Mutating a minibinder against a Paenibacillus pyridoxamine 5'-phosphate oxidase domain protein

The starting design is a 65-residue minibinder, and its target is a pyridoxamine 5'-phosphate oxidase putative domain-containing protein from Paenibacillus, possibly a single domain of it.

Target sequence: MMKTAIPEALMTLLSGENLKDKQREAFLLQTVNEDGWPHSAMISVGEVIAADPYTFRLMLWPNTMTTLNLMRSKKAQLVIIYEGLVYYIKLQMKHHSAVHSDVHTGERFSAHIHALKIDQAKYAEIETGVQVRLHNPDRVIDRWQAQVEILKHNPY

Starting binder sequence: VPAIPEASRRVQVAAFEEWVEAYPGTESAADAQRELDRLRATTDPAEKDRLIRKLSQEHGDFFNL

Folding the sequences together gives this model.
Amino acid sequence: MMKTAIPEALMTLLSGENLKDKQREAFLLQTVNEDGWPHSAMISVGEVIAADPYTFRLMLWPNTMTTLNLMRSKKAQLVIIYEGLVYYIKLQMKHHSAVHSDVHTGERFSAHIHALKIDQAKYAEIETGVQVRLHNPDRVIDRWQAQVEILKHNPY
Amino acid sequence: VPAIPEASRRVQVAAFEEWVEAYPGTESAADAQRELDRLRATTDPAEKDRLIRKLSQEHGDFFNL
Repeated sequence: MMKTAIPEALMTLLSGENLKDKQREAFLLQTVNEDGWPHSAMISVGEVIAADPYTFRLMLWPNTMTTLNLMRSKKAQLVIIYEGLVYYIKLQMKHHSAVHSDVHTGERFSAHIHALKIDQAKYAEIETGVQVRLHNPDRVIDRWQAQVEILKHNPY
Repeated sequence: VPAIPEASRRVQVAAFEEWVEAYPGTESAADAQRELDRLRATTDPAEKDRLIRKLSQEHGDFFNL
């Protein structure tokens, strides 16, 4: 079965490096509820990395609707709007073990691309995706650094 | 359903308390505060876990940001 490679722009964006410079970025993670309705959440560069050219790794808050949907369906769509393009990334998800420490809690996942569509506006130019401003950036970036360290070196 | 480890309980409760304290004027925060008050009042470990899971299901997605 042919593997779909992660686009190079996303390998850079989701490298787990330069988190401070990427702190304004937010992405949509879409899942399907038990009743069939779509569910949307936002995640950041601290919750998802491109671990290798074919694999994403994610750490997500436990027991959310998103996390429960992922454990059940093993499917998600990650939507990234970046540098004028929209990436529609259908993911096949695999759940690993949770993290429970004095500082961190989360569920770990790995994912590979089931299908990828890259698109752009036809009669407009996309100026930006979702942009956020962190209220306490140093604290959040420290948490993201620790999460990324776990995903890189203790991903299961 | 396995019990939530104690360290994870503390981290999760602290995150919800901090959020509710920062944004006290919203309907979402008021709902979460009611669940936190129930959590504080109960001594039953299984009921504590149920309430933490409810908070996470209803309000937890935005901790991924």

The binder meets the target mainly through helix 1, helix 3 and its C-terminal tail. Binder Pro5, Ser8, Arg10 and Val11 lie along the target stretch from His100 to Thr105. Target Trp61 is surrounded by binder Gln12, Ala15, Ser56, Phe63 and Asn64, while binder Asp61 hydrogen-bonds to target His39 and Thr66. Every structure and every effect on binding described here is computed, not measured.

Each round mutates the incumbent, the best binder so far, and only a variant that ranks better replaces it.

1. Ser8 to Gln, in helix 1, ranks worse than the starting design. Serine hydrogen-bonds to target His100 and Thr105. Glutamine keeps the His100 bond and reaches target Pro62 but gives up Thr105, suggesting that a short hydroxyl side chain is better placed to bridge the pair.

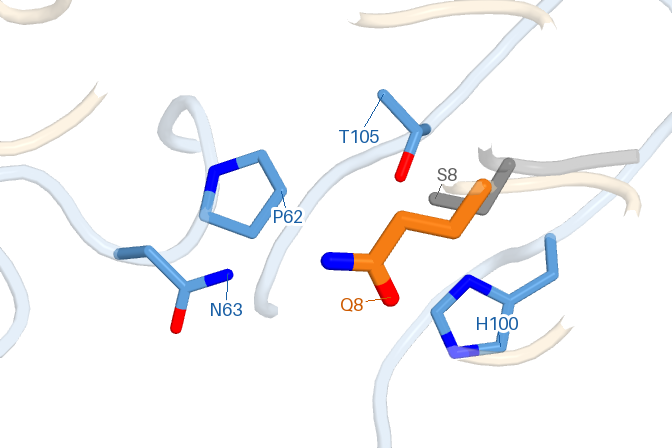
Ser8 to Gln, with the old side chain in gray, the new one in orange, and target Pro62, Asn63, His100 and Thr105 in blue. Throughout, dashed lines are the polar contacts of just the one model drawn; the text counts only contacts that most of the models share.

2. Ala7 to Ser in helix 1, with Ser56 to His in helix 3, gives a predicted loss. Ser7 settles against target Asp102. His56 spreads over target Trp61 through Thr64 and bonds to the Pro62 backbone, but lacks serine's hydrogen bond to Trp61. That may be the cost, though the two mutations cannot be separated.

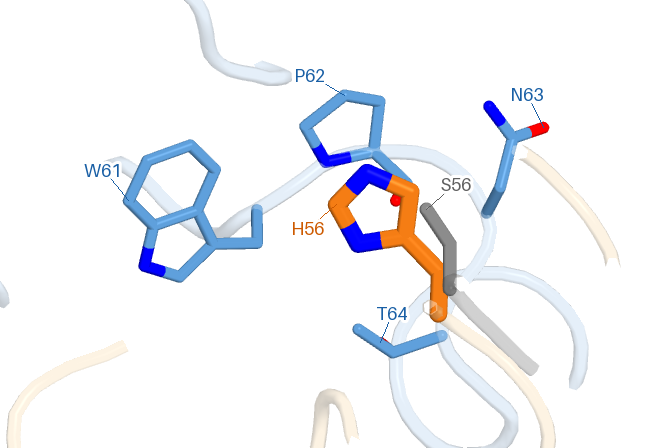
Ser56 to His beside target Trp61, Pro62, Asn63 and Thr64.

3. Tyr23 to Gln, in the loop after helix 1, leaves predicted affinity about level. Tyrosine rests on target His135 and hydrogen-bonds to it, whereas glutamine finds no lasting partner. The contact seems dispensable, or is offset by binder Leu65 now meeting target Val132. The incumbent keeps Tyr23.

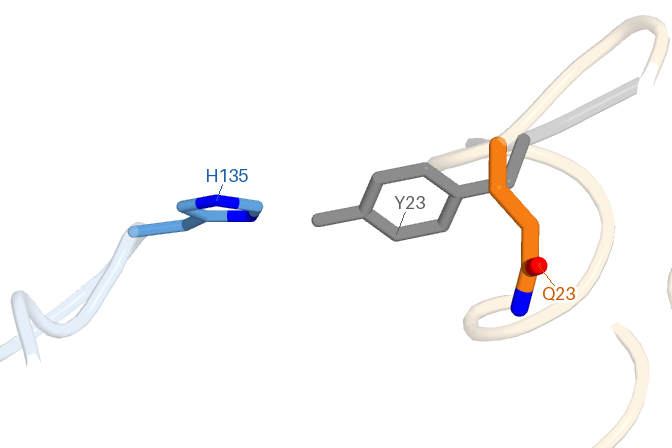
Tyr23 to Gln, shown with target His135.

4. Ser56 to Trp, with Asp61 to Gln in the tail, is expected to hurt. The new tryptophan covers target Trp61, Asn63 and Thr64 without serine's hydrogen bond. Binder Gln61 still bonds to target His39 but lets go of Thr66. Either missing bond, or the lost negative charge, could be responsible.

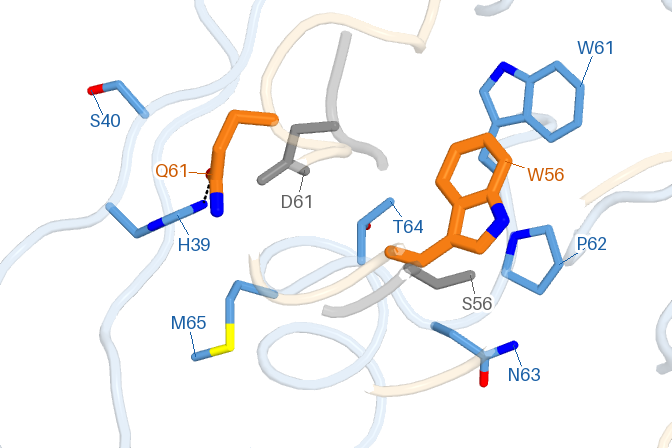
Ser56 to Trp and Asp61 to Gln near target His39, Ser40 and Trp61 through Met65.

5. Predicted affinity is lower with Pro5 to Ser, in the N-terminal loop. Proline lies against target His100, which serine only grazes. Because proline also restricts the backbone, its ring may provide both a packing surface and a steadier lead into helix 1.

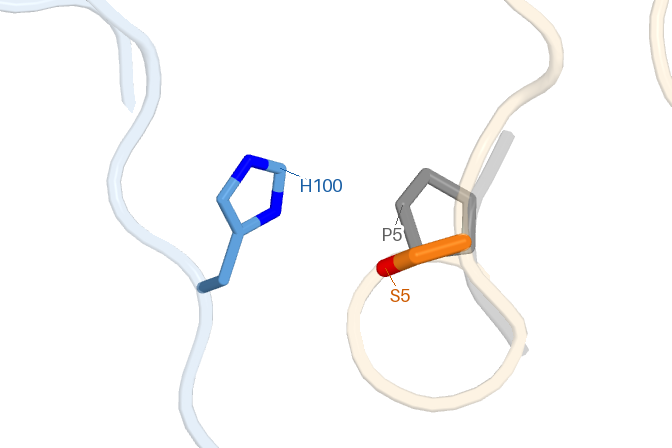
Pro5 to Ser next to target His100.

6. Gln12 to Met in helix 1 and Asn64 to Gln in the tail together rank about even with the incumbent. Met12 keeps target Trp61 and adds Pro62. Gln64 preserves asparagine's contacts with target Leu60 and the Trp61 backbone while extending to Ile43 and Glu47. The wider footprint brings no predicted benefit, and neither mutation is retained.

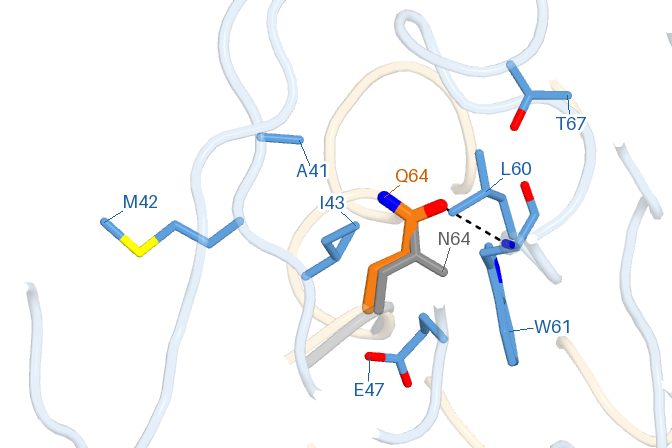
Asn64 to Gln among target residues including Ile43, Glu47, Leu60 and Trp61.

7. Phe63 to Trp, in the tail, makes no appreciable difference to the ranking. Phenylalanine leans on target Trp61, while the larger indole holds no consistent contact with the target. This particular ring pairing therefore appears to contribute little. The starting design remains the incumbent.

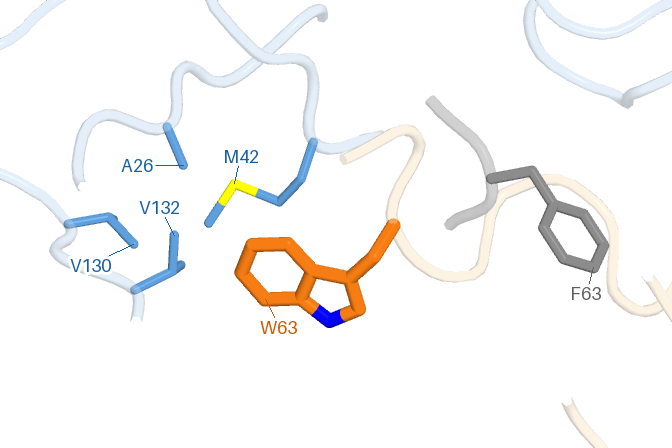
Phe63 to Trp, with the old binder overlaid on the new pose, near target Ala26, Met42, Val130 and Val132.

8. Pro5 to Val with Ser8 to Gly ranks worse. The modelled complex is too uncertain for its new contacts to be read. Glycine cannot supply serine's side-chain bonds to target His100 and Thr105, and both mutations allow more backbone freedom, so a loosened N-terminal region is plausible but unconfirmed.

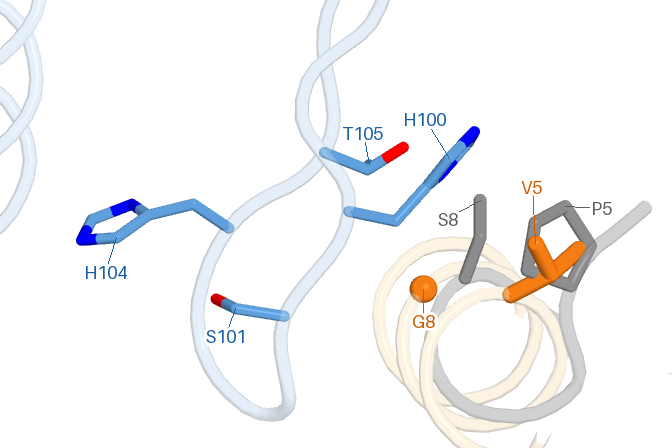
Pro5 to Val and Ser8 to Gly with target His100, Ser101, His104 and Thr105.

9. Ala7 to Asn brings a predicted gain. Alanine scarcely reaches target Ser101 and Asp102, whereas asparagine sits against His100 and Ser101. Elsewhere, binder Gln57 picks up target Met65. The longer, polar side chain probably fills space along this polar stretch of the target. The Asn7 design becomes the incumbent.

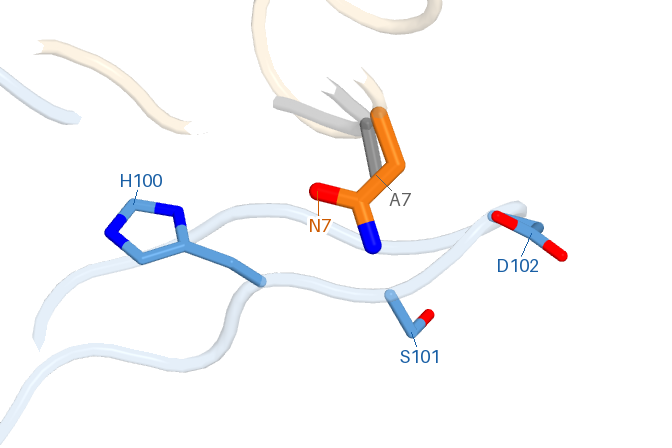
Ala7 to Asn alongside target His100, Ser101 and Asp102.

10. Gln57 to Ile in helix 3, with Leu65 to Glu at the C-terminus, lowers predicted affinity. Ile57 keeps the main-chain bond to target Asn63 and the contact with Leu68, but loses Met65. Glu65 stays on target Met42 without leucine's backbone bond to target Arg143. A charge beside nonpolar Met42 may be unfavorable, though either mutation could be at fault.

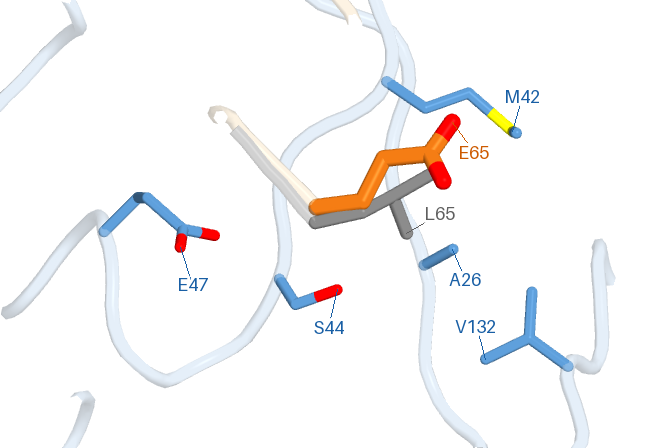
Leu65 to Glu amid target Ala26, Met42, Ser44, Glu47 and Val132.

11. Asp61 to Glu with Phe63 to Met is expected to help. Binder Glu61 keeps aspartate's hydrogen bonds to target His39 and Thr66, shifts its packing from Ala41 to His39 and Thr64, and adds bonds to the backbone of Met65 and Thr66. Binder Met63 touches target Trp61 as phenylalanine did, and binder Phe16 now joins it. Glutamate's extra methylene plausibly brings the carboxylate within reach of backbone amides, but the credit belongs to the pair. Both mutations join Asn7 in the incumbent.

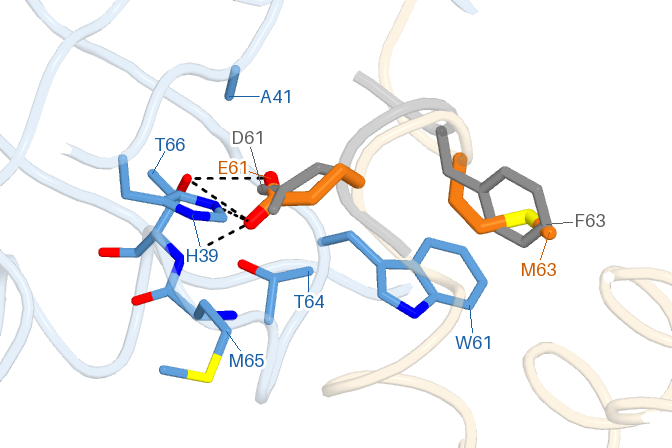
Asp61 to Glu and Phe63 to Met with target His39, Ala41, Trp61 and Thr64 through Thr66.

12. Gln12 to Ser with Ser56 to Arg produces a large predicted loss. Ser12 still touches target Trp61 but no longer Thr105. Arg56 bonds to target Asn63, abandoning serine's bonds to Trp61 and the Pro62 backbone. Binder Phe16 also leaves target Trp61, and binder Val11 leaves target His104, suggesting that the disturbance spreads along helix 1.

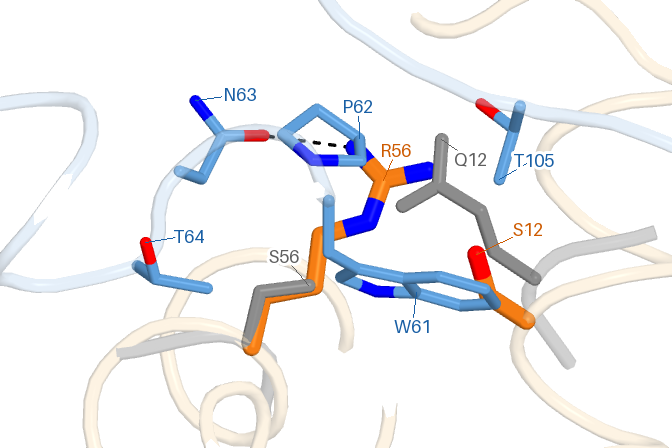
Gln12 to Ser and Ser56 to Arg near target Trp61 through Thr64 and Thr105.

13. With Arg10 to Tyr and Val11 to Leu, both in helix 1, predicted affinity is essentially unchanged. Tyrosine forfeits arginine's salt bridge to target Asp102 and gains no stable contact. Leu11 adds target Trp61 to valine's contacts with Val103, His104 and Thr105, and binder Asn7 now bonds to target Asp102. These changes may cancel, or each may matter little. The incumbent stands.

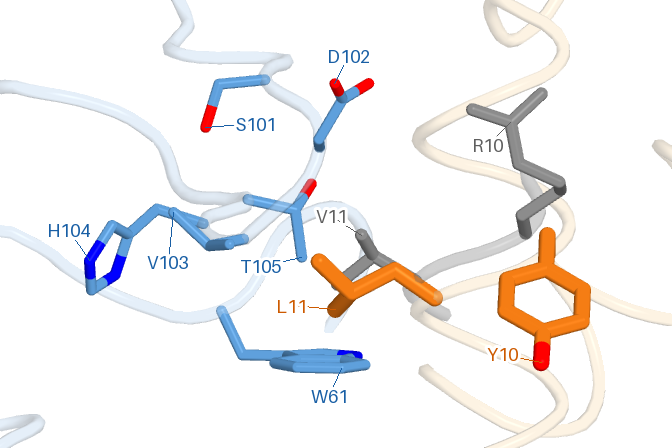
Arg10 to Tyr and Val11 to Leu beside target Trp61 and Ser101 through Thr105.

14. Phe16 to Ser, in helix 1, ranks far worse. The phenyl ring rests against target Trp61, while serine makes no sustained contact. As a lone mutation, this points directly to the importance of Phe16. The likely reason is hydrophobic cover for the target's indole, although the ring could also support the binder's own fold.

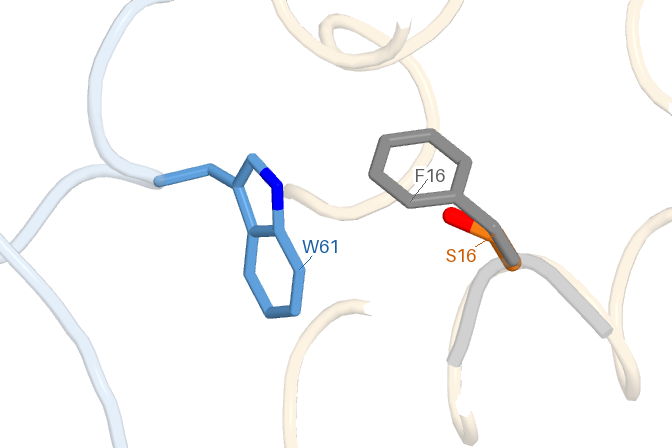
Phe16 to Ser, shown with target Trp61.

15. Predicted affinity is much lower for Ser56 to Asn with Glu61 to Leu. Asn56 preserves serine's hydrogen bonds, but binder Leu61 merely touches target Ala41, losing the bonds to His39, Met65 and Thr66. Binder Gln57 also loses its main-chain bond to target Asn63, and binder Phe16 parts from target Trp61. The missing carboxylate is the likelier cause, though it is not tested alone.

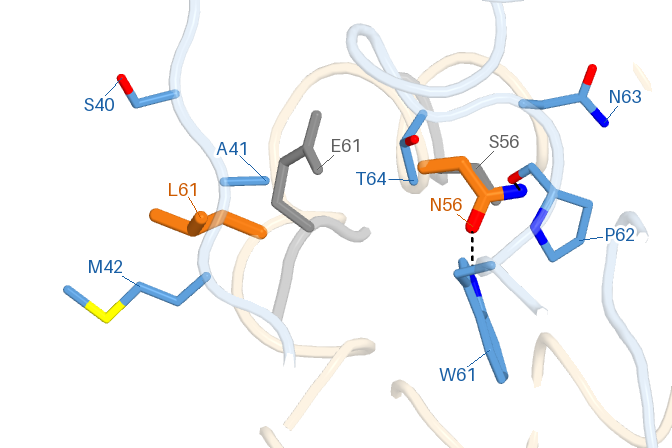
Ser56 to Asn and Glu61 to Leu with target Ser40 through Met42 and Trp61 through Thr64.

16. Gln57 to Ile with Glu61 to Tyr is expected to hurt badly. Tyrosine only brushes target Met42, leaving glutamate's hydrogen bonds unmade. Ile57 stays on target Leu68 but loses the main-chain bond to Asn63. That bond survives the same isoleucine in round 10, which suggests that the bulky tyrosine shifts this part of the binder.

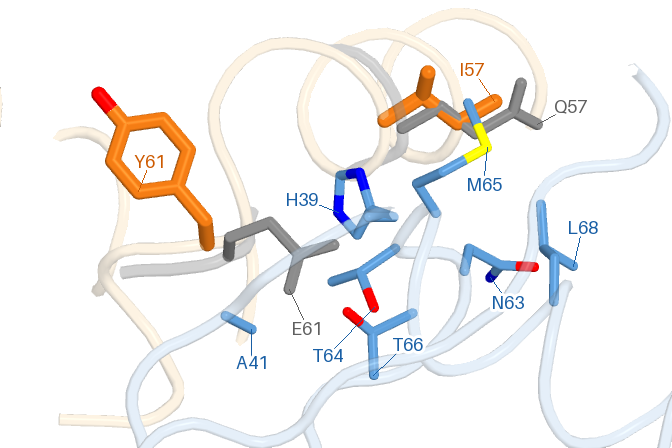
Gln57 to Ile and Glu61 to Tyr near target His39, Ala41, Asn63 through Thr66 and Leu68.

17. Met63 to Leu with Leu65 to Phe comes out as a predicted loss. Leu63 maintains the contact with target Trp61, and Phe65 adds target Ala26 and Ile43 to leucine's contacts. However, binder Glu61 loses its bond to the target Met65 backbone, and binder Phe62 and Asn64 separate from target Met42 and Glu47, respectively. The tail may accommodate the new side chains at their neighbors' expense.

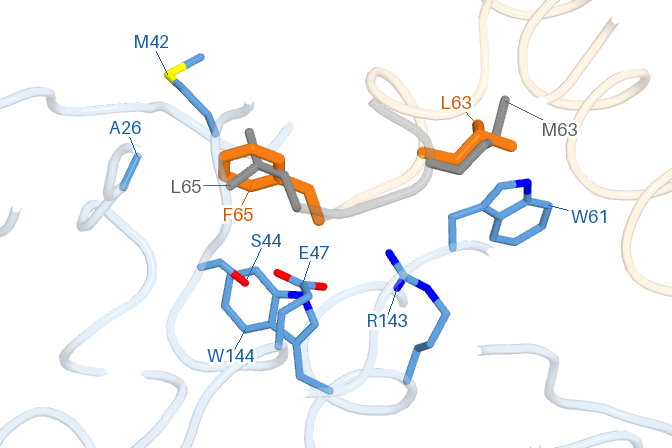
Met63 to Leu and Leu65 to Phe among target residues including Ala26, Met42, Glu47, Trp61 and Arg143.

The best design overall is the incumbent from round 11, carrying Ala7 to Asn, Asp61 to Glu and Phe63 to Met. It ranks far better than the start, and its interface is predicted with confidence.

Final binder sequence: VPAIPENSRRVQVAAFEEWVEAYPGTESAADAQRELDRLRATTDPAEKDRLIRKLSQEHGEFMNL

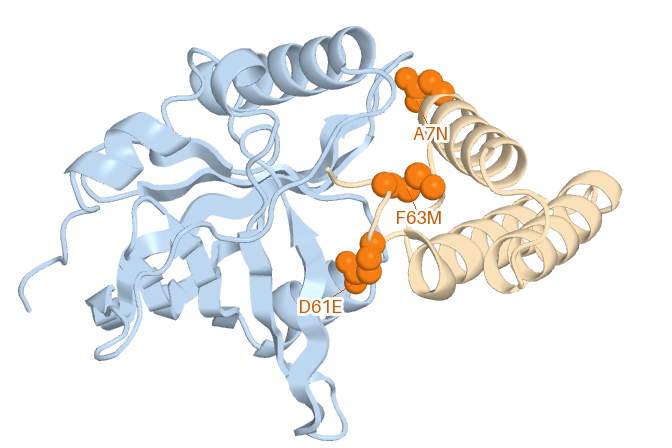
The whole final complex, with the target in pale blue, the binder in pale orange, and side chains that differ from the start as orange spheres.

The predictions favor a binder that surrounds target Trp61 and anchors itself nearby through hydrogen bonds. The clearest evidence is for a large hydrophobic side chain at binder position 16, here phenylalanine. At binder position 61 they favor glutamate, reaching target His39, Thr66 and the Met65 backbone, accompanied by methionine at 63. Small, polar Ser56 and aliphatic Leu65 also appear to suit their sites, although these preferences all rest on paired mutations.

Along the target stretch from His100 to Thr105, the predictions favor the binder's rigid Pro5, an amide at position 7 and the short hydroxyl of Ser8. Binder positions 10, 11, 12, 23, 63 and 64 each tolerate a substitution in at least one round. The changes to avoid are shrinking Phe16 to serine, replacing Pro5 or Ser8 and, less certainly, removing the carboxylate at 61, enlarging Ser56, or putting an acidic or aromatic side chain at 65. Added contacts alone are a poor guide, since variants that gain packing while losing established hydrogen bonds usually rank worse.